A protein surface that mixes exposed hydrocarbon with charges of both signs poses an awkward problem: a binder has to cover the greasy parts without stranding a charged group away from water or a partner. The site here, on a HEAT repeat domain-containing protein from Rhodopirellula sp. SM50, is such a surface, and the binder is a helical miniprotein of 83 residues. Every structure and change in binding described here is computed, with no measurement at the bench.

Target sequence: MFPVFFYFAFVRGEILKTHIQNLVKGDSKARIHALKCIESEGFVASVGNAAQRDERVIPAVVGALVEDKNPEVRSEAQATLVRLGSRTDNRSVFHRVIRDELKLHDEYDASAVNEVLQRIGPDPLEMD

Starting binder: DEKLMKKRLEIFKKAVKEARKKGTKREYTYVIVQGMILAQRLSKENRDKALNMLTRLVEALKAGDEKAEDKIFDEMLKFIFSN

Predicted complex (target, then binder):
């Protein structure tokens, strides 16, 4: 028998999966709504403190930030990444995951990404 | 899609190499994160299996057991790309 908190974690995981699907496949209004809901619904650290509970979140949100043709969606993706990064227990790994995900994209607006990293706060290991 | 998966594999390979070199908790955490991203298209059940393989890989890295590292790495890639 599942504990009550485990059942709610499972339900939240399915809700987050739906938001990721809407971000990938929805129209612009649905994509913006999904991005706002990702911040509010299912952000949970995964193994270690560096990643989201759902390993698809960072790839999907970074993809929206750098490739979405709608500037309002890109702006919302930026805000979503800042909120996720501000809540992470491991800012250093979060910075690294973002930078490595960006390497998968050939062309992007570097200023938008730099603004995300600036607003999240410095990578503490860069001080060393 | 195949090109994207190849790029993700290269990121993961670099993460493992760095963890082998530096041996820190941060690098072991990063290996697990990138391995799960590589496995993201699998079913929930198979992602759980991939996590178990990644945990075993990190334990081999901590032990410096290069034969186990290579065996587990190869087993995990075959699993991910076969499912």
């Amino acid at each position: 028998m599942f504990p009550v908190f485990f059942y709610f974690a499972f339900v939240r995981g399915e809700i987050l999966k739906t938001h990721i699907q809407n971000l990938v496949k929805g129209d612009s209004k649905a994509r913006i709504h999904a991005l706002k809901c990702i911040e509010s619904e299912g952000f949970v650290a995964s193994v270690g403190n560096a990643a989201q509970r759902d390993e698809r979140v960072i790839p999907a949100v970074v993809g929206a930030l750098v490739e979405d043709k709608n500037p309002e969606v890109r702006s919302e993706a930026q805000a979503t990444l800042v909120r996720l990064g501000s809540r992470t227990d491991n800012r250093s790994v979060f910075h690294r995951v973002i930078r490595d995900e960006l390497k998968l994209h050939d062309e992007y607006d570097a200023s938008a990404v730099n603004e995300v990293l600036q607003r999240i706060g410095p990578d503490p290991l860069e001080m060393d | 899609d195949e090109k994207l998966m190849k790029k993700r594999l290269e990121i993961f390979k670099k993460a493992v190499k760095e963890a082998r070199k530096k041996g820190t908790k941060r690098e072991y955490t990063y290996v697990i994160v990138q391995g799960m991203i590589l496995a993201q298209r699998l079913s929930k059940e198979n992602r759980d299996k991939a996590l178990n393989m990644l945990t075993r890989l990190v334990e081999a890295l901590k032990a410096g057991d290069e034969k186990a590292e290579d065996k587990i790495f190869d087993e995990m890639l075959k699993f991910i790309f076969s499912n």

In the starting model, the binder's first helix lies against target Asp100, Glu101 and Leu104. Its second helix crosses target Arg96 and Val97, and its third approaches target Glu55 and Arg56. Each candidate is compared with the baseline, the best design so far, and all mutations are in the binder.

The first candidate is R8M/R47L. Binder Arg8 forms a salt bridge with target Glu101 and rests on Leu104, while binder Arg47 pairs with target Glu55 near the like-charged Arg56. The calculation strongly disfavors the change and finds no reliable pose. Neither replacement can form a salt bridge, though their separate costs are unknown.

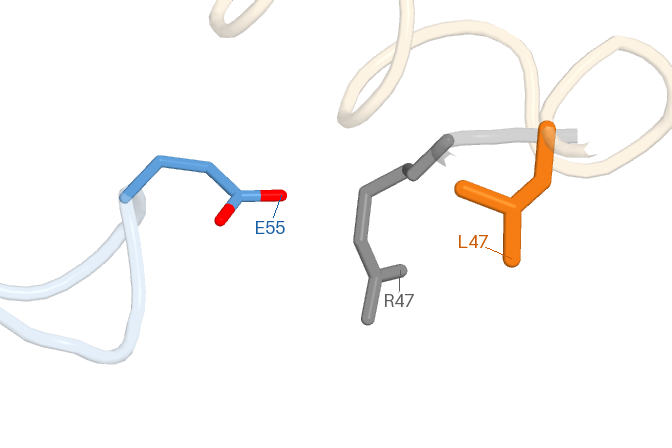
R47L near target Glu55, overlaid on the earlier pose, with the old side chain gray, the new one orange and target residues blue. Each close-up shows one of several predicted models, with close polar atoms joined by dashes; only those that persist from model to model count as bonds in the text.

R26E/Y30M alters the second helix, where Arg26 touches target Leu125, and Tyr30 lies on target Arg96 and Val97 while hydrogen bonding to Asp100. This is a far better predicted binder and becomes the baseline. Glu26 keeps the Leu125 contact, Met30 adds target Val93, and binder Gln34 takes over the hydrogen bond to Asp100. Flexible methionine may fit this patch better than a ring, and glutamate may suit the nearby Arg96, but the credit cannot be divided.

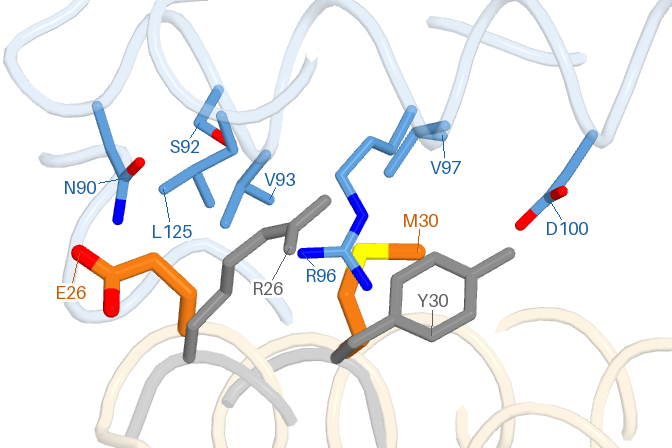
Y30M and R26E with target Val93, Arg96, Val97, Asp100 and Leu125.

R8L/L51F replaces Arg8, the partner of target Glu101 and Leu104, and third-helix Leu51, which only grazes target Ala51 and Gln52. It is expected to reduce affinity sharply. No trustworthy pose emerges. Losing the charge at position 8 is a plausible cause, though the phenylalanine could also contribute.

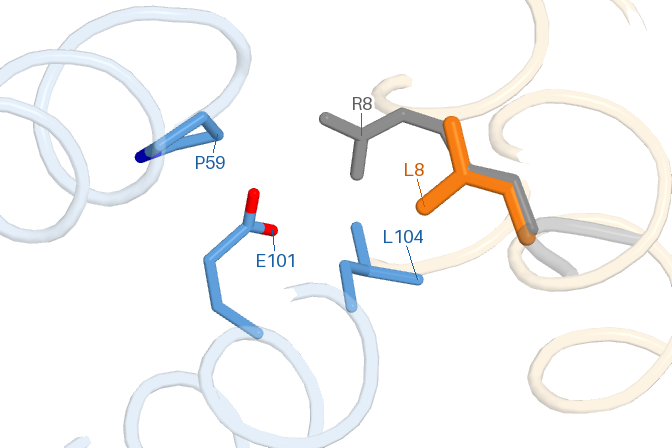
R8L overlaid on the earlier pose, beside target Pro59, Glu101 and Leu104.

In E26K/M30Y, the outgoing Glu26 touches target Leu125, and Met30 covers target Val93, Arg96 and Val97. The result is a poorer predicted binder. Lys26 hydrogen bonds to target Asn90, and Tyr30 to Asp100, but their Leu125 and Val93 contacts go, as does that of binder Ile37 with target Pro59. The new hydrogen bonds apparently do not repay the lost packing.

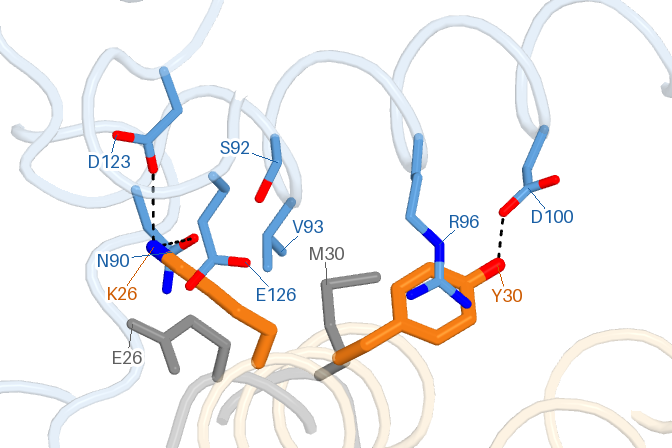
M30Y and E26K with target Asn90, Val93, Arg96 and Asp100.

I11R changes a first-helix isoleucine that sits against target Asp100 and Leu104. It is computed to be very unfavorable. Arg11 keeps both contacts and forms a salt bridge with Asp100, but also comes close to target Lys103. Repulsion there, and the cost of partly burying a charge, may outweigh the new pairing.

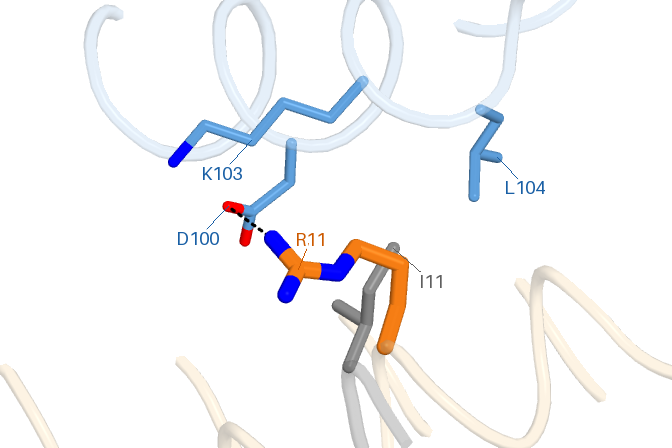
I11R among target Asp100, Lys103 and Leu104.

I11K puts lysine in place of the same isoleucine over target Asp100 and Leu104. It is expected to hurt badly, and the model cannot place the binder with confidence. As with arginine, the inference is that this spot prefers uncharged hydrocarbon despite the neighboring acid.

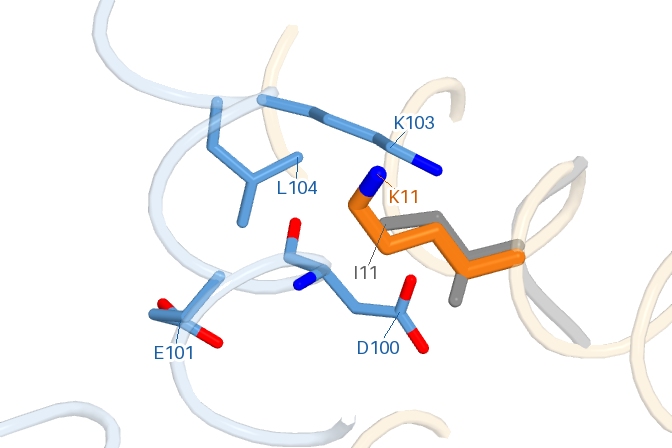
I11K overlaid on the earlier pose, near target Asp100, Lys103 and Leu104.

Next comes R8M alone, at the arginine that pairs with target Glu101 and leans on Leu104. Predicted affinity falls steeply, and no dependable pose remains. Methionine offers a long chain without a charge, so the charge is probably what matters. This mutation could by itself account for the outcome of R8M/R47L.

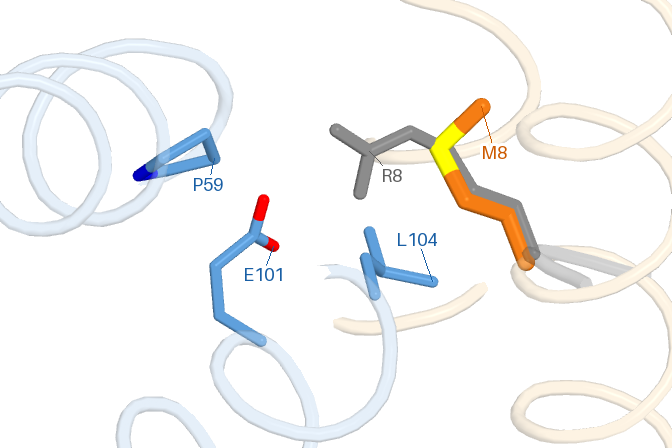
R8M overlaid on the earlier pose, with target Glu101 and Leu104.

M30F swaps the methionine spanning target Val93, Arg96 and Val97 for an aromatic ring. The calculation disfavors it. Phe30 retains Arg96 and Val97 but misses Val93, and binder Gln34 loses its hydrogen bond to target Asp100. Since phenylalanine lacks tyrosine's hydroxyl, the rigid ring itself seems the poorer fit.

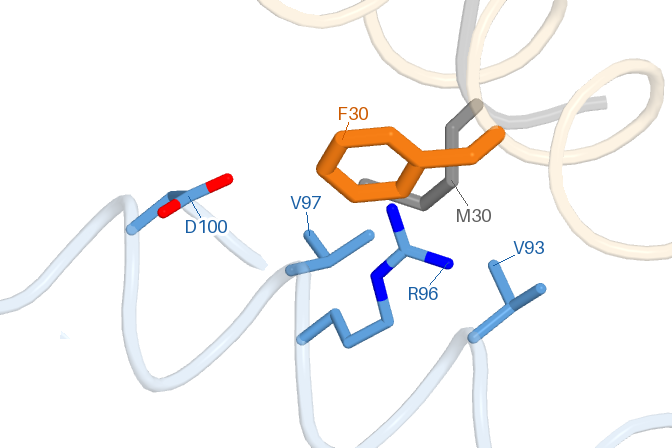
M30F against target Val93, Arg96, Val97 and Asp100.

M30Y/Q40S changes that same methionine on the target's Val93 patch, together with Gln40, a loop residue resting on target Arg56. The pair is computed to be unfavorable. Tyr30 again misses Val93 and hydrogen bonds to Asp100, which Gln34 no longer does, while Ser40 touches target Glu55. This fits the pattern for rings at position 30, although the serine may share the blame.

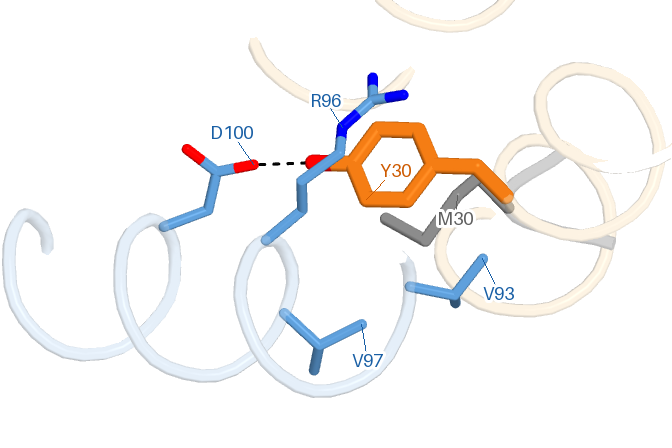
M30Y with target Val93, Arg96, Val97 and Asp100.

R8K/M36I replaces Arg8, on target Glu101 and Leu104, and second-helix Met36, which lies against target Ala51 and Glu55. This candidate is a much poorer predicted binder, with no credible pose. Lysine keeps the charge with less reach, while isoleucine is shorter than methionine and branches near the backbone. Either could be responsible.

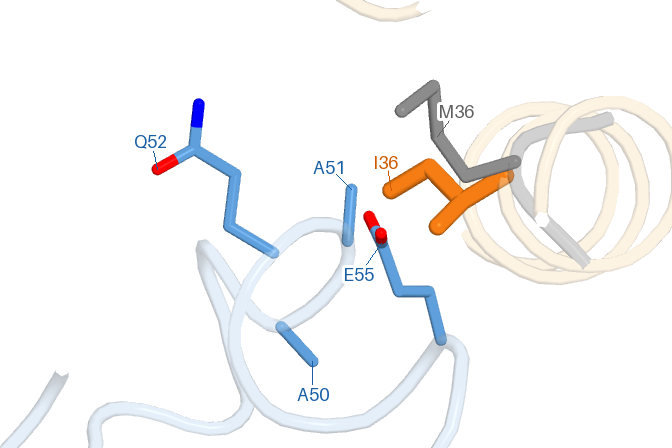
M36I overlaid on the earlier pose, near target Ala50, Ala51, Gln52 and Glu55.

K7M concerns a first-helix lysine that touches target Leu104. Predicted binding is essentially unchanged, so the baseline keeps Lys7. Met7 makes the same contact, suggesting that this position contributes through its hydrocarbon chain, with little need for a charge.

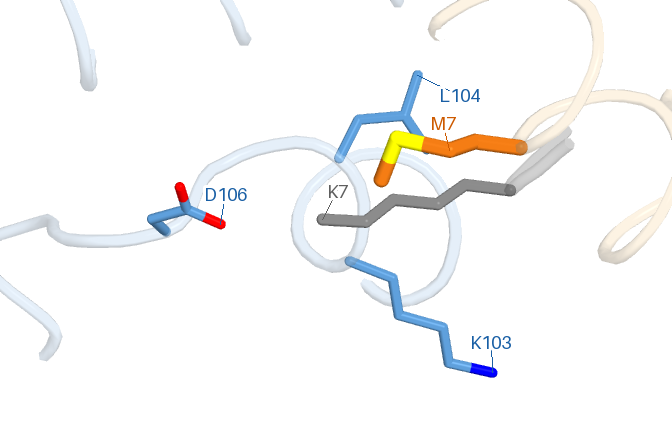
K7M beside target Lys103, Leu104 and Asp106.

E27R/Q40L mutates second-helix Glu27, salt-bridged to target Arg96, and Gln40, which lies on target Arg56. The mutations are expected to reduce affinity greatly. Arg27 merely brushes target Asp128. Leu40 contacts Glu55 and Arg56, and binder Arg47 loses its salt bridge to Glu55. Reversing the charge that faces Arg96 is the likeliest cause, but it is not tested alone.

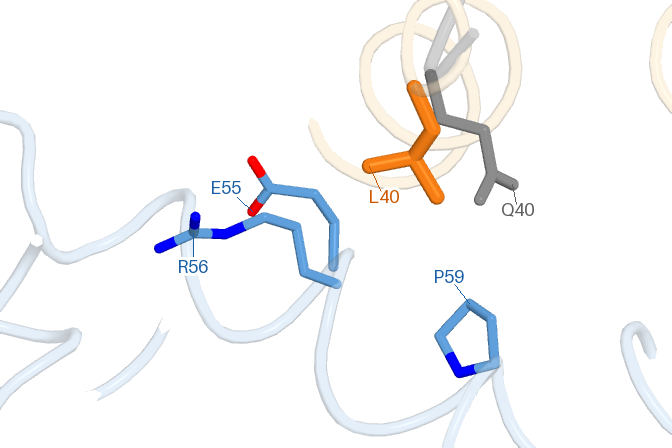
Q40L with target Glu55, Arg56 and Pro59.

In I11E/D48L, Ile11 starts against target Asp100 and Leu104, while third-helix Asp48 has no consistent contact with the target. The outcome is computed to be highly unfavorable, without a convincing pose. Glutamate would put an acid beside Asp100 and remove hydrocarbon from Leu104, though an effect of Leu48 cannot be excluded.

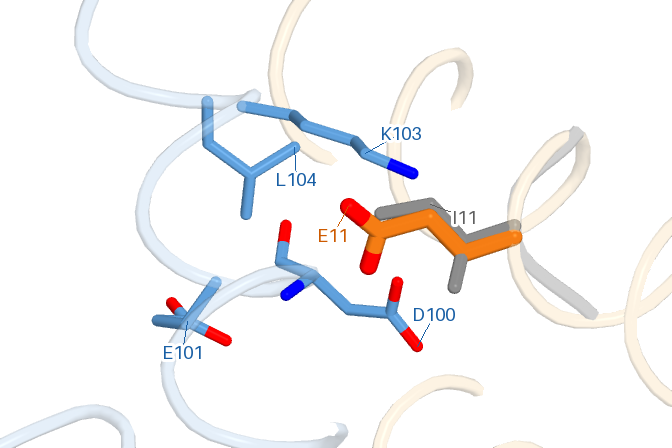
I11E overlaid on the earlier pose, among target Asp100, Glu101, Lys103 and Leu104.

I11L exchanges the isoleucine on target Asp100 and Leu104 for its isomer. The calculation is indifferent, and Ile11 stays. Leu11 holds the same contacts, and binder Lys14 gains a salt bridge to Asp100 with no evident benefit. Nonpolar character at this size seems to matter more than where the chain branches.

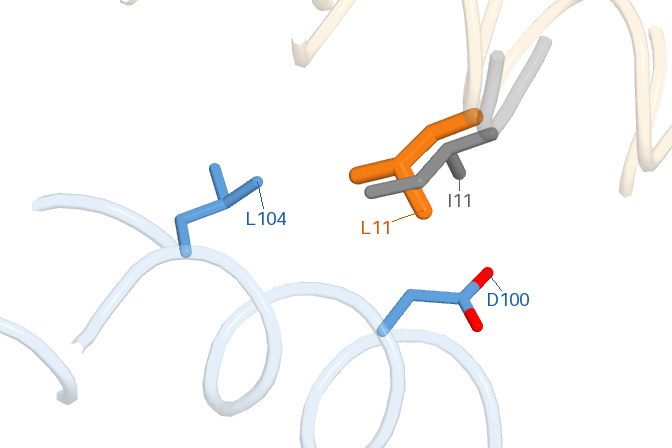
I11L against target Asp100 and Leu104.

I11V/E26R shortens Ile11, over target Asp100 and Leu104, and reverses the charge of Glu26, next to target Leu125. It is strongly disfavored by the calculation, which settles on no clear pose. Valine may be too small to cover Leu104, or Arg26 may be unwelcome near target Arg96. The starting design did dock with Arg26, so that residue does not always prevent a pose.

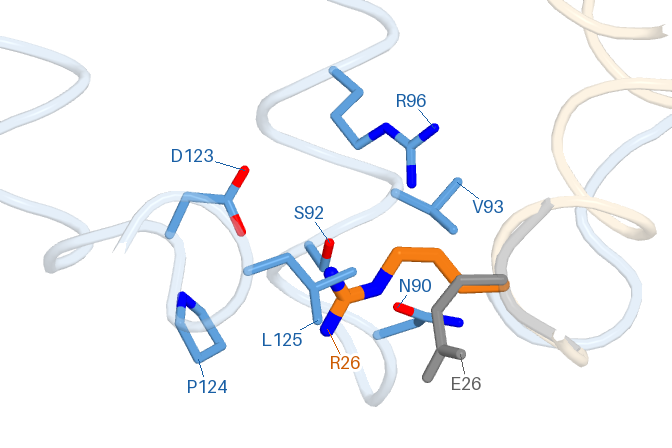
E26R overlaid on the earlier pose, with target Asn90, Arg96, Asp123 and Leu125.

Q34M replaces the second-helix glutamine that hydrogen bonds to target Asp100. The mutation is expected to hurt. Met34 makes only glancing contact with target Val97 and Asp100, so it appears to give up a useful polar interaction for very little packing.

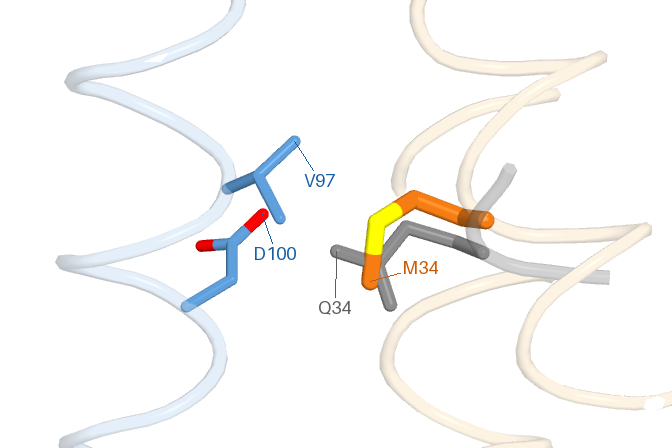
Q34M near target Val97 and Asp100.

R8K/Q40N makes conservative changes to Arg8, on target Glu101 and Leu104, and Gln40, on target Arg56. Expected affinity stays about level, and the baseline stands. The pose shifts: Lys8 keeps Leu104 without the Glu101 salt bridge, Asn40 skims Glu55 and Arg56, and binder Arg47 parts from Glu55. A positive charge at position 8 may therefore suffice without direct pairing. Suspicion in R8K/M36I moves toward Ile36, though it remains unproven.

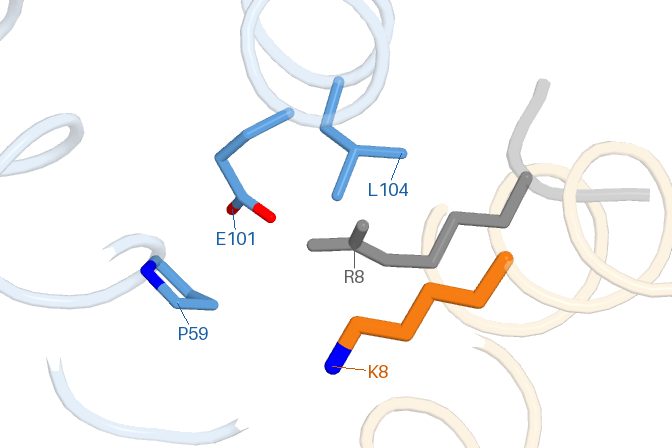
R8K with target Pro59, Glu101 and Leu104.

L51F on its own enlarges the leucine that scarcely reaches target Ala51 and Gln52. It is expected to enhance affinity and becomes the baseline. Phe51 lies against target Ala50 and Arg53, binder Val33 gains contact with target Glu55, and binder Met36 with Arg53, although Arg47 loses its salt bridge to Glu55. The ring probably spans a gap that leucine leaves open. This also points to Leu8 as the problem in R8L/L51F.

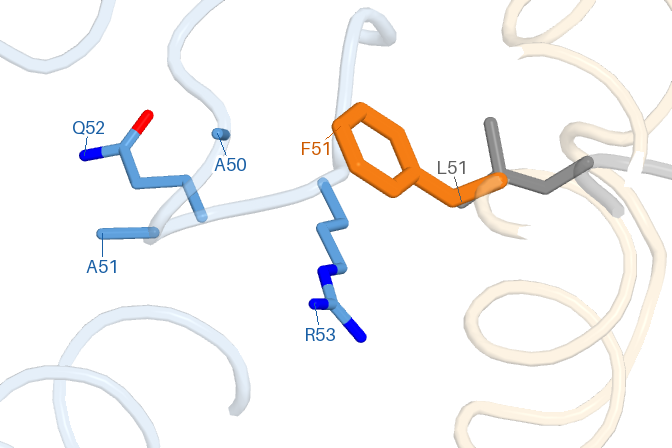
L51F with target Ala50, Ala51, Gln52 and Arg53.

The best design overall carries R26E/Y30M/L51F. It is a far better predicted binder than the start, and its interface is modelled with confidence.

Final binder: DEKLMKKRLEIFKKAVKEARKKGTKEEYTMVIVQGMILAQRLSKENRDKAFNMLTRLVEALKAGDEKAEDKIFDEMLKFIFSN

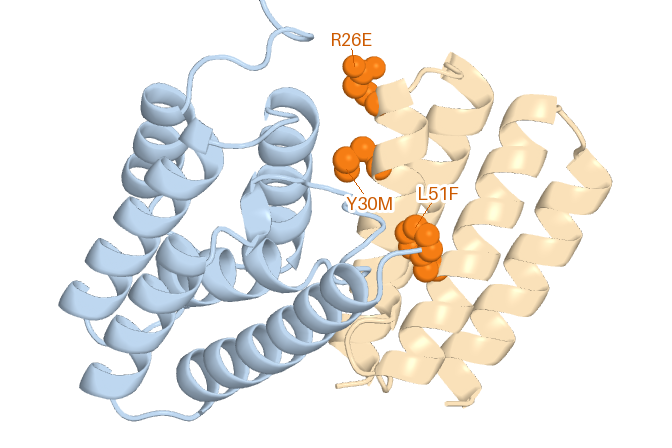
The final complex, with the target pale blue, the binder pale orange and side chains that differ from the start as orange spheres.

On the binder's first helix, the predictions favor covering target Leu104 with Leu4, the chain of lysine or methionine at position 7, and isoleucine or leucine at 11. Position 8 does best with a positive charge near target Glu101. The calculations argue against a neutral hydrophobe at 8 or a charged residue at 11, even one that can pair with target Asp100.

On the second helix, they favor flexible methionine over an aromatic ring at 30, covering target Val93, Arg96 and Val97, and a hydrogen-bonding glutamine at 34 for Asp100. Glu27 pairs with target Arg96, Glu26 touches Leu125, and Met36 lies on Arg53 and Glu55. Basic residues at 26 or 27 and isoleucine at 36 look risky, though that evidence comes from paired mutations.

On the third helix, the predictions favor phenylalanine at 51 against target Ala50 and Arg53, with binder Asp48 also pairing with Arg53 in the final model. The salt bridge from binder Arg47 to target Glu55 appears dispensable. Overall, this target is predicted to reward well-fitted nonpolar contact, supported by a few well-placed polar groups, more than added salt bridges.